Researcher: The target is a HEPN domain-containing protein from Sulfolobaceae, possibly a single domain of it: MSGNRVRLLKKRALRFLDEAKRDLNEGYYDIGAFHVEQALQLYVKAVIFELFGKEYEGHGIRELISYLSKLLKENAYEDLAKKINELIAEYRQQLIAIEDAYIDSRYESIEYESEDLKPLIEVTEIIVKFLEEVVKIVKLG

The starting binder is a nanobody, numbered sequentially along its chain: EVQLVESGGGLVQAGESLRLSCAASGSTRFIAEMGWYRQPPGKQREGVAAILLGIYTEYAESVKGRFAISKANAKNTVYLQMNSLRPEDTAVYYCKVNRALRDYWGQGTQVTVSS

Predicted complex (target, then binder):
Amino acid sequence: MSGNRVRLLKKRALRFLDEAKRDLNEGYYDIGAFHVEQALQLYVKAVIFELFGKEYEGHGIRELISYLSKLLKENAYEDLAKKINELIAEYRQQLIAIEDAYIDSRYESIEYESEDLKPLIEVTEIIVKFLEEVVKIVKLG
Amino acid sequence: EVQLVESGGGLVQAGESLRLSCAASGSTRFIAEMGWYRQPPGKQREGVAAILLGIYTEYAESVKGRFAISKANAKNTVYLQMNSLRPEDTAVYYCKVNRALRDYWGQGTQVTVSS
Repeated sequence: MSGNRVRLLKKRALRFLDEAKRDLNEGYYDIGAFHVEQALQLYVKAVIFELFGKEYEGHGIRELISYLSKLLKENAYEDLAKKINELIAEYRQQLIAIEDAYIDSRYESIEYESEDLKPLIEVTEIIVKFLEEVVKIVKLG
Repeated sequence: EVQLVESGGGLVQAGESLRLSCAASGSTRFIAEMGWYRQPPGKQREGVAAILLGIYTEYAESVKGRFAISKANAKNTVYLQMNSLRPEDTAVYYCKVNRALRDYWGQGTQVTVSS
């Protein structure tokens, strides 16, 4: 039951990411940024639940990823937690922009261009792949 | 946007050793996987060894105990030490990197092991 739910959440997250890529190609950069935010939020939540059976109630992307890092550290995966913290630090600016896209899409019109969206898609792809490997490693141990 | 340069292949006799290297350049931050695949003559490409997140190693069952994968942190270079080589290890060896849900492949280096 929980494995099926995790699989569905990851599928939805990856669908949002695919939608963001189509939005980039079609010039819908603000909508694309919102889809990136939804993809990343859902995917990280799915990983937290898959590995630790926990749900995080907040909505901030950096808070969510930091929570996953904390859980990894508490469960003897300090090397993985350290690498996740490096990701957050390296892409802080892009992660803030992803968080802002959720707010911007709901409350105000902000003009977006392709150079605003492209890096957000790339960072999301980096994080998704990184977390796929984290899940693989944790499940092998 | 990741470029891979392989080296170290060649012709050796059974029982000898070779060391392959693969240097990555370009956008190399946060590579999720670095590793080696091989394509034996007339066969499909198969996985040989990989480093995941720079921490965890995996090996094909056929090479465990004979091959060792390692990474030189300062050079963005991964090595495959191949010991006790056998004729069935003859193949084109390919470096593979996965970053941002994309696979990048080297051009391949020939390893030939004669009896």

Where does it sit?

Modeller: On a helical surface where the target's hydrophobic Leu87, Ile126, Phe130, Val134 and Ile137 lie among charged residues such as Glu90, Lys129, Glu133 and Lys136. All three CDR loops reach it. Every structure and binding effect here is a model's prediction, with no experiment behind it. Each design is compared with the reference, the best so far.

Researcher: In the binder's CDR2, Tyr56 rests against the target's Ile137. What does Tyr56 to Lys do?

Modeller: Predicted affinity is essentially unchanged, so the reference stays. Lysine reaches Ile137 and Leu140, and binder Ile55 gains target Leu80, but binder Glu58 loses its salt bridge to target Lys136. These changes may cancel.

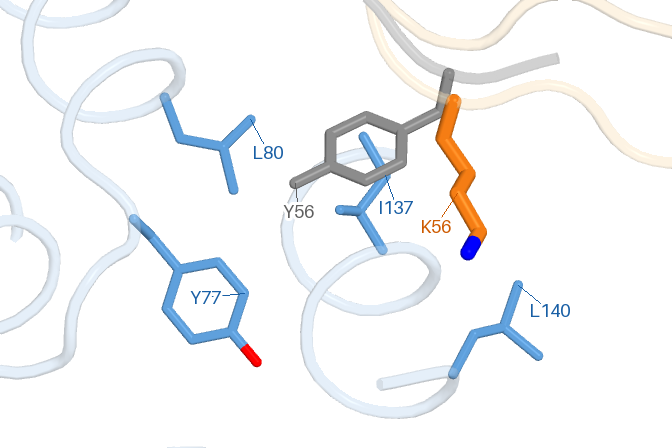
Tyr56 to Lys near target Tyr77, Leu80, Ile137 and Leu140, with the old side chain gray, the new one orange and target residues blue. These views use one predicted model apiece and draw its polar contacts as dashes; the text goes by what most predictions agree on, which may be fewer bonds.

Researcher: Take Ile55 to Arg with Asn98 to Thr. Ile55 touches the target's Asp79 and Lys83; Asn98, in CDR3, touches its Lys129.

Modeller: The pair is strongly disfavored by the calculation. No reliable binding pose emerges, and neither mutation can be blamed individually.

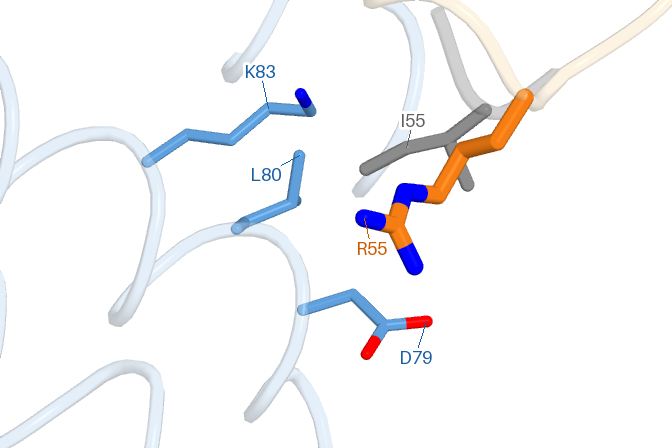
Ile55 to Arg, overlaid on the reference pose, with target Asp79, Leu80 and Lys83.

Researcher: And Asp103 to Glu, in CDR3? The aspartate has no stable contact with the target.

Modeller: The predicted effect is positive, and this becomes the reference. Glutamate makes no stable contact either, so the contacts don't explain the gain.

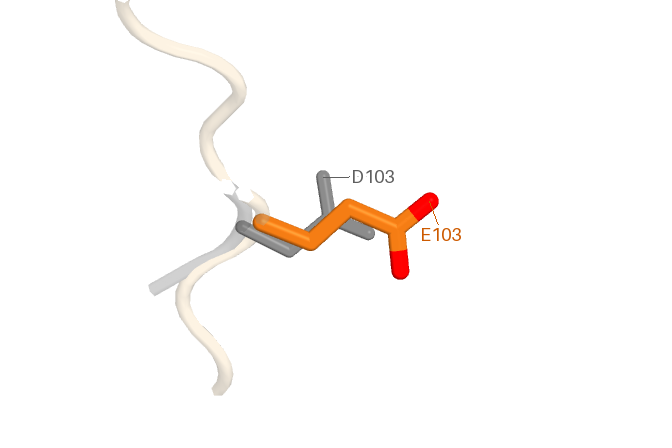
Asp103 to Glu, with no target residue close enough to draw.

Researcher: Leu101, in CDR3, lies against the target's Glu125, Val128 and Lys129. What about Leu101 to Trp?

Modeller: Predicted affinity falls sharply. Tryptophan keeps Val128 and Lys129 and reaches target Leu14, but loses Glu125. The large, rigid ring probably fits this spot poorly.

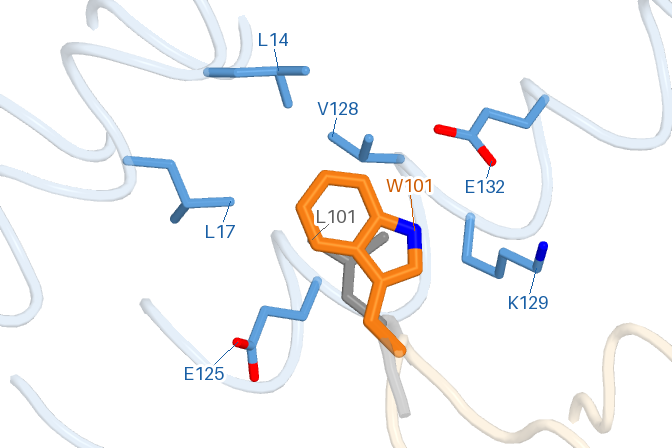
Leu101 to Trp with target Leu14, Leu17, Glu125, Val128, Lys129 and Glu132.

Researcher: Suppose Arg29 to Glu accompanies Tyr56 to Lys. Arg29, in CDR1, forms a salt bridge with target Glu90, and Tyr56 now touches Ile137 and Leu140.

Modeller: That is expected to be a stronger binder, and both mutations enter the reference. Glu29 has no lasting target contact, Lys56 keeps the tyrosine's partners, and Ile55 gains Leu80. Lys56 alone was neutral earlier, which hints at Glu29, but that mutation is never seen alone. The Glu90 bridge appears dispensable.

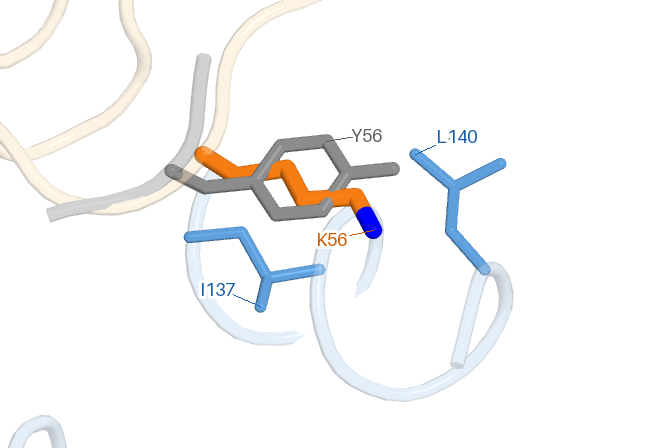
Tyr56 to Lys with target Ile137 and Leu140.

Researcher: Phe30, in CDR1, nestles among the target's Glu86, Leu87, Glu90, Tyr91 and Phe130. How does Phe30 to Leu fare?

Modeller: It is predicted to destabilize the complex greatly. Leucine keeps only Tyr91 and picks up Ile126, while target Lys136 swaps its salt bridge from binder Glu58 to binder Glu33. Leucine is hydrophobic too, but likely cannot fill the space a broad aromatic ring does.

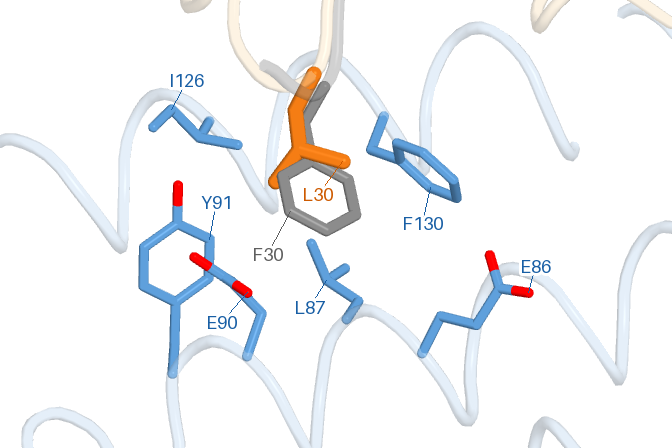
Phe30 to Leu with target Glu86, Leu87, Glu90, Tyr91, Ile126 and Phe130.

Researcher: Consider Leu53 to Phe with Lys56 to Ser, both in CDR2. Leu53 touches the target's Phe130, Glu133, Val134 and Ile137, and its backbone hydrogen-bonds to Lys83. Lys56 lies along Ile137 and Leu140.

Modeller: The predicted effect is strongly negative. The pose shifts: Phe53 moves to Ile126, Lys129 and Phe130, losing the backbone bond, and Ser56 hydrogen-bonds to Glu133. Binder Ala32 and Leu52 leave Lys129 and Lys136, respectively. Phenylalanine may be too big for leucine's niche, though serine could contribute.

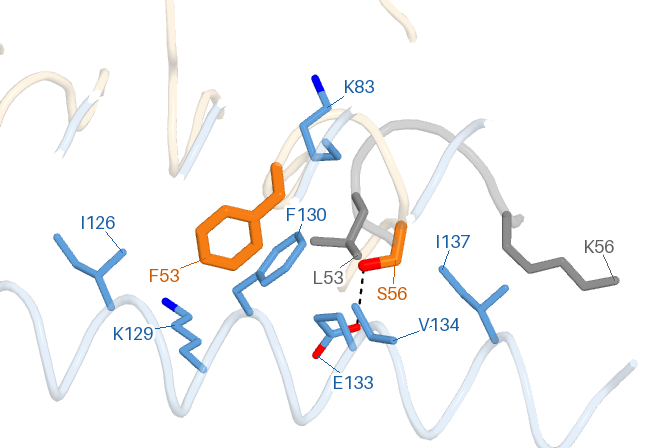
Leu53 to Phe and Lys56 to Ser with target Lys83, Ile126, Lys129, Phe130, Glu133, Val134 and Ile137.

Researcher: What about Asn98 to Glu, where the asparagine touches target Lys129?

Modeller: Predicted affinity rises, and Glu98 is carried into the reference. It keeps that contact and adds a salt bridge to Lys129, which presumably outweighs repulsion from the target's nearby Glu133.

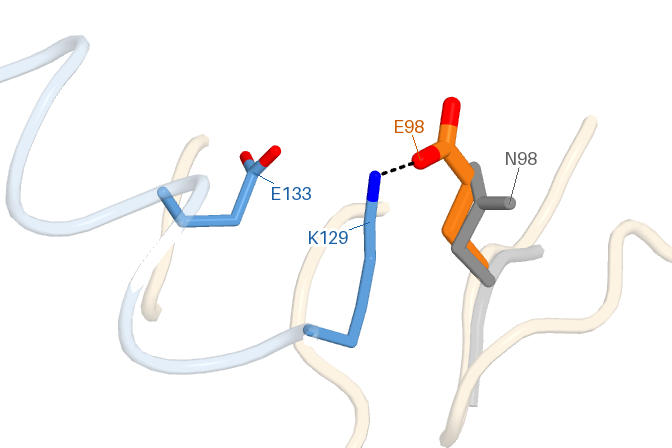
Asn98 to Glu with target Lys129 and Glu133.

Researcher: Now Leu52 to Tyr with Glu98 to Pro. Leu52, in CDR2, contacts the target's Lys136 and Ile137, and Glu98 pairs with Lys129.

Modeller: This is expected to be a far weaker binder, with no dependable pose. Proline removes the charge and constrains the backbone, while tyrosine adds bulk; either could be responsible.

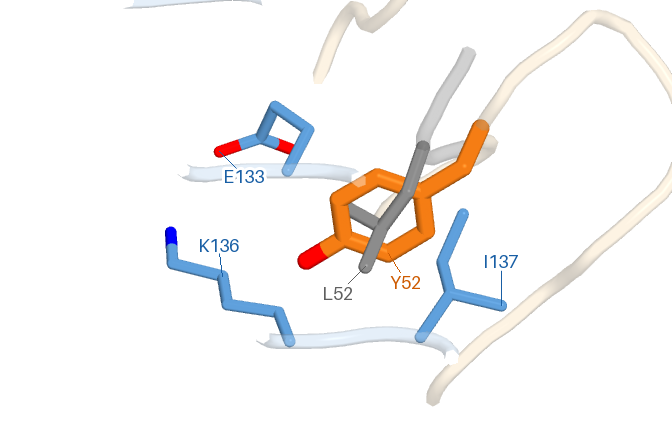
Leu52 to Tyr, overlaid on the reference pose, with target Glu133, Lys136 and Ile137.

Researcher: Ala32, in CDR1, sits against target Lys129. What comes of Ala32 to Gln?

Modeller: The calculation disfavors it heavily. Glutamine touches Phe130 as well as Lys129, but plausibly crowds the interface and puts a polar amide against a hydrophobic surface.

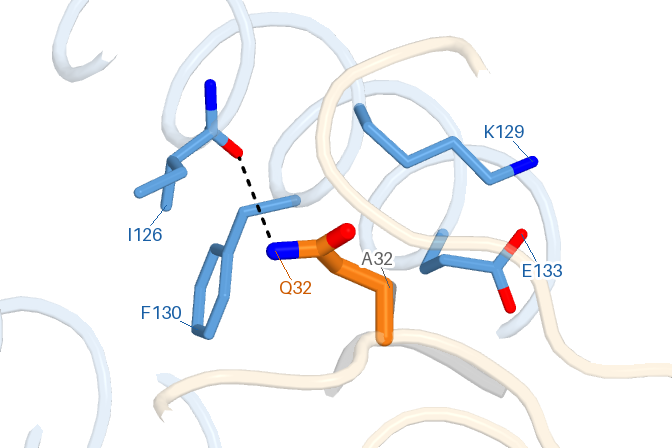
Ala32 to Gln with target Ile126, Lys129, Phe130 and Glu133.

Researcher: And Glu33 to Ser? This CDR1 glutamate bridges to target Lys136 while sitting near the like-charged Glu133.

Modeller: The predicted effect is about neutral, and the reference keeps Glu33. Serine has no persistent target contact, and binder Lys56 loses Leu140. Removing an attraction and a repulsion together may roughly balance out.

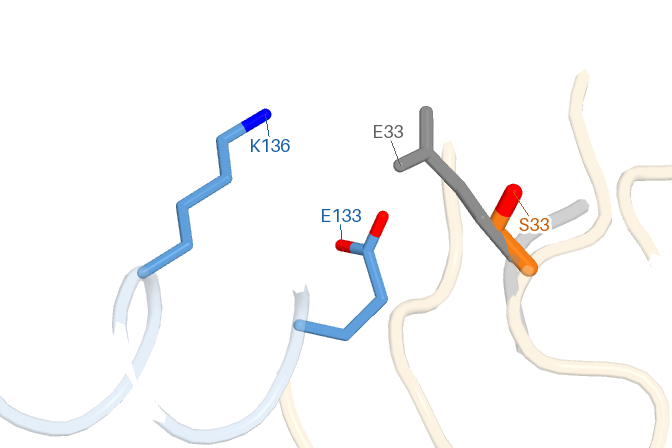
Glu33 to Ser with target Glu133 and Lys136.

Researcher: What does Leu53 to Ser do, given the leucine's contacts with Phe130, Glu133, Val134 and Ile137 and its backbone bond to Lys83?

Modeller: Predicted affinity drops steeply, and the model cannot place the binder with confidence. A small polar side chain would leave that hydrophobic patch uncovered, suggesting leucine serves as an anchor.

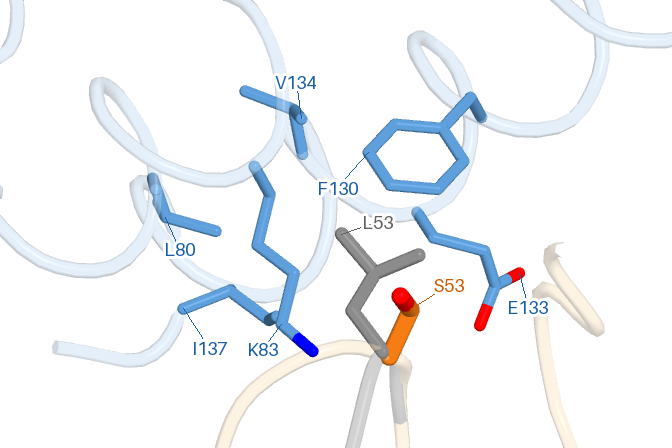
Leu53 to Ser, overlaid on the reference pose, with target Leu80, Lys83, Phe130, Glu133, Val134 and Ile137.

Researcher: Glu98 pairs with target Lys129, close to Glu133. How about Glu98 to Leu?

Modeller: That is predicted to destabilize the complex severely. Leucine still touches Lys129, but the salt bridge goes along with the repulsion. Glutamate outranks both asparagine and leucine here, so charge pairing likely matters, and a greasy side chain may suit these charged surroundings especially poorly.

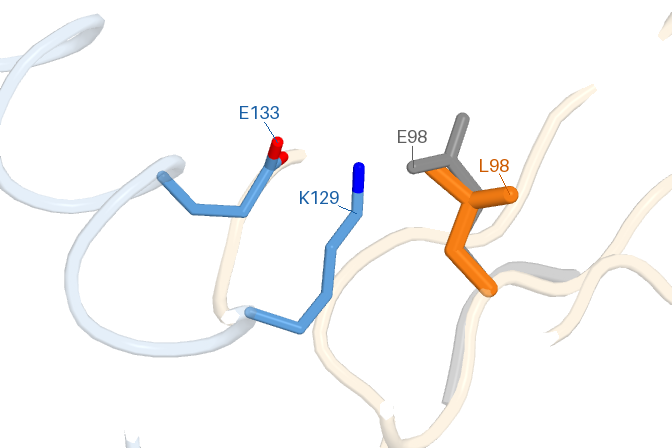
Glu98 to Leu with target Lys129 and Glu133.

Researcher: Take Leu52 to Lys with Ile55 to Tyr. Leu52 meets the target's Lys136 and Ile137; Ile55 meets Asp79, Leu80 and Lys83.

Modeller: The expected result is a much weaker binder, and its pose is uncertain. Lys52 might repel Lys136, or Tyr55 might be too bulky; their effects can't be separated.

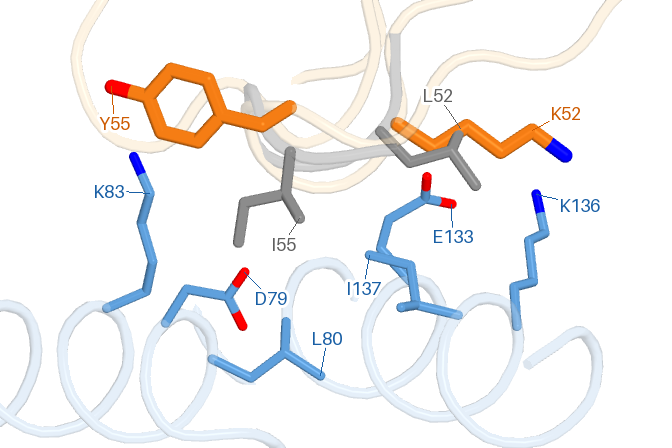
Ile55 to Tyr and Leu52 to Lys, overlaid on the reference pose, with target Asp79, Leu80, Lys83, Glu133, Lys136 and Ile137.

Researcher: And Phe30 to Leu with Ile55 to Thr? The ring sits among Glu86, Leu87, Glu90, Tyr91 and Phe130, and the isoleucine against Asp79, Leu80 and Lys83.

Modeller: The combination is strongly disfavored by the calculation and yields no trustworthy pose. Leu30 was already costly alone, so threonine's share is unclear.

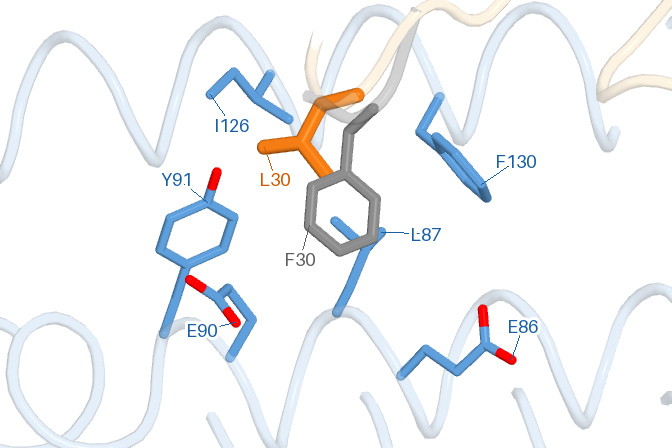
Phe30 to Leu, overlaid on the reference pose, with target Glu86, Leu87, Glu90, Tyr91, Ile126 and Phe130.

Researcher: Which design is best overall?

Modeller: The one carrying Arg29 to Glu, Tyr56 to Lys, Asn98 to Glu and Asp103 to Glu. Its interface is confidently modelled, and it is expected to bind far more strongly than the start. Its sequence is: EVQLVESGGGLVQAGESLRLSCAASGSTEFIAEMGWYRQPPGKQREGVAAILLGIKTEYAESVKGRFAISKANAKNTVYLQMNSLRPEDTAVYYCKVERALREYWGQGTQVTVSS

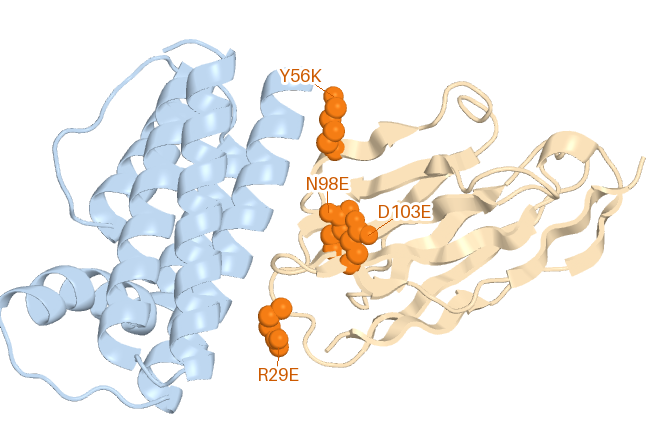
The final complex, with the target pale blue, the binder pale orange and side chains that differ from the start as orange spheres.

Researcher: What does this target want from a binder?

Modeller: The predictions favor closely fitting hydrophobic side chains: aromatic Phe30 against the target's Leu87, Tyr91 and Phe130, Leu53 against Phe130, Val134 and Ile137, and Leu101 against Val128. Beside target Lys129, they favor a small residue at binder position 32 and an acidic one at 98.

Leu52 and Ile55 seem worth keeping, though they change only alongside other mutations. Positions 29, 33 and 56 look more tolerant, and glutamate at 103 is favored without an evident contact. The predictions argue against shrinking the side chains at 30 or 53, adding bulk at 32 or 101, and giving up the charge at 98.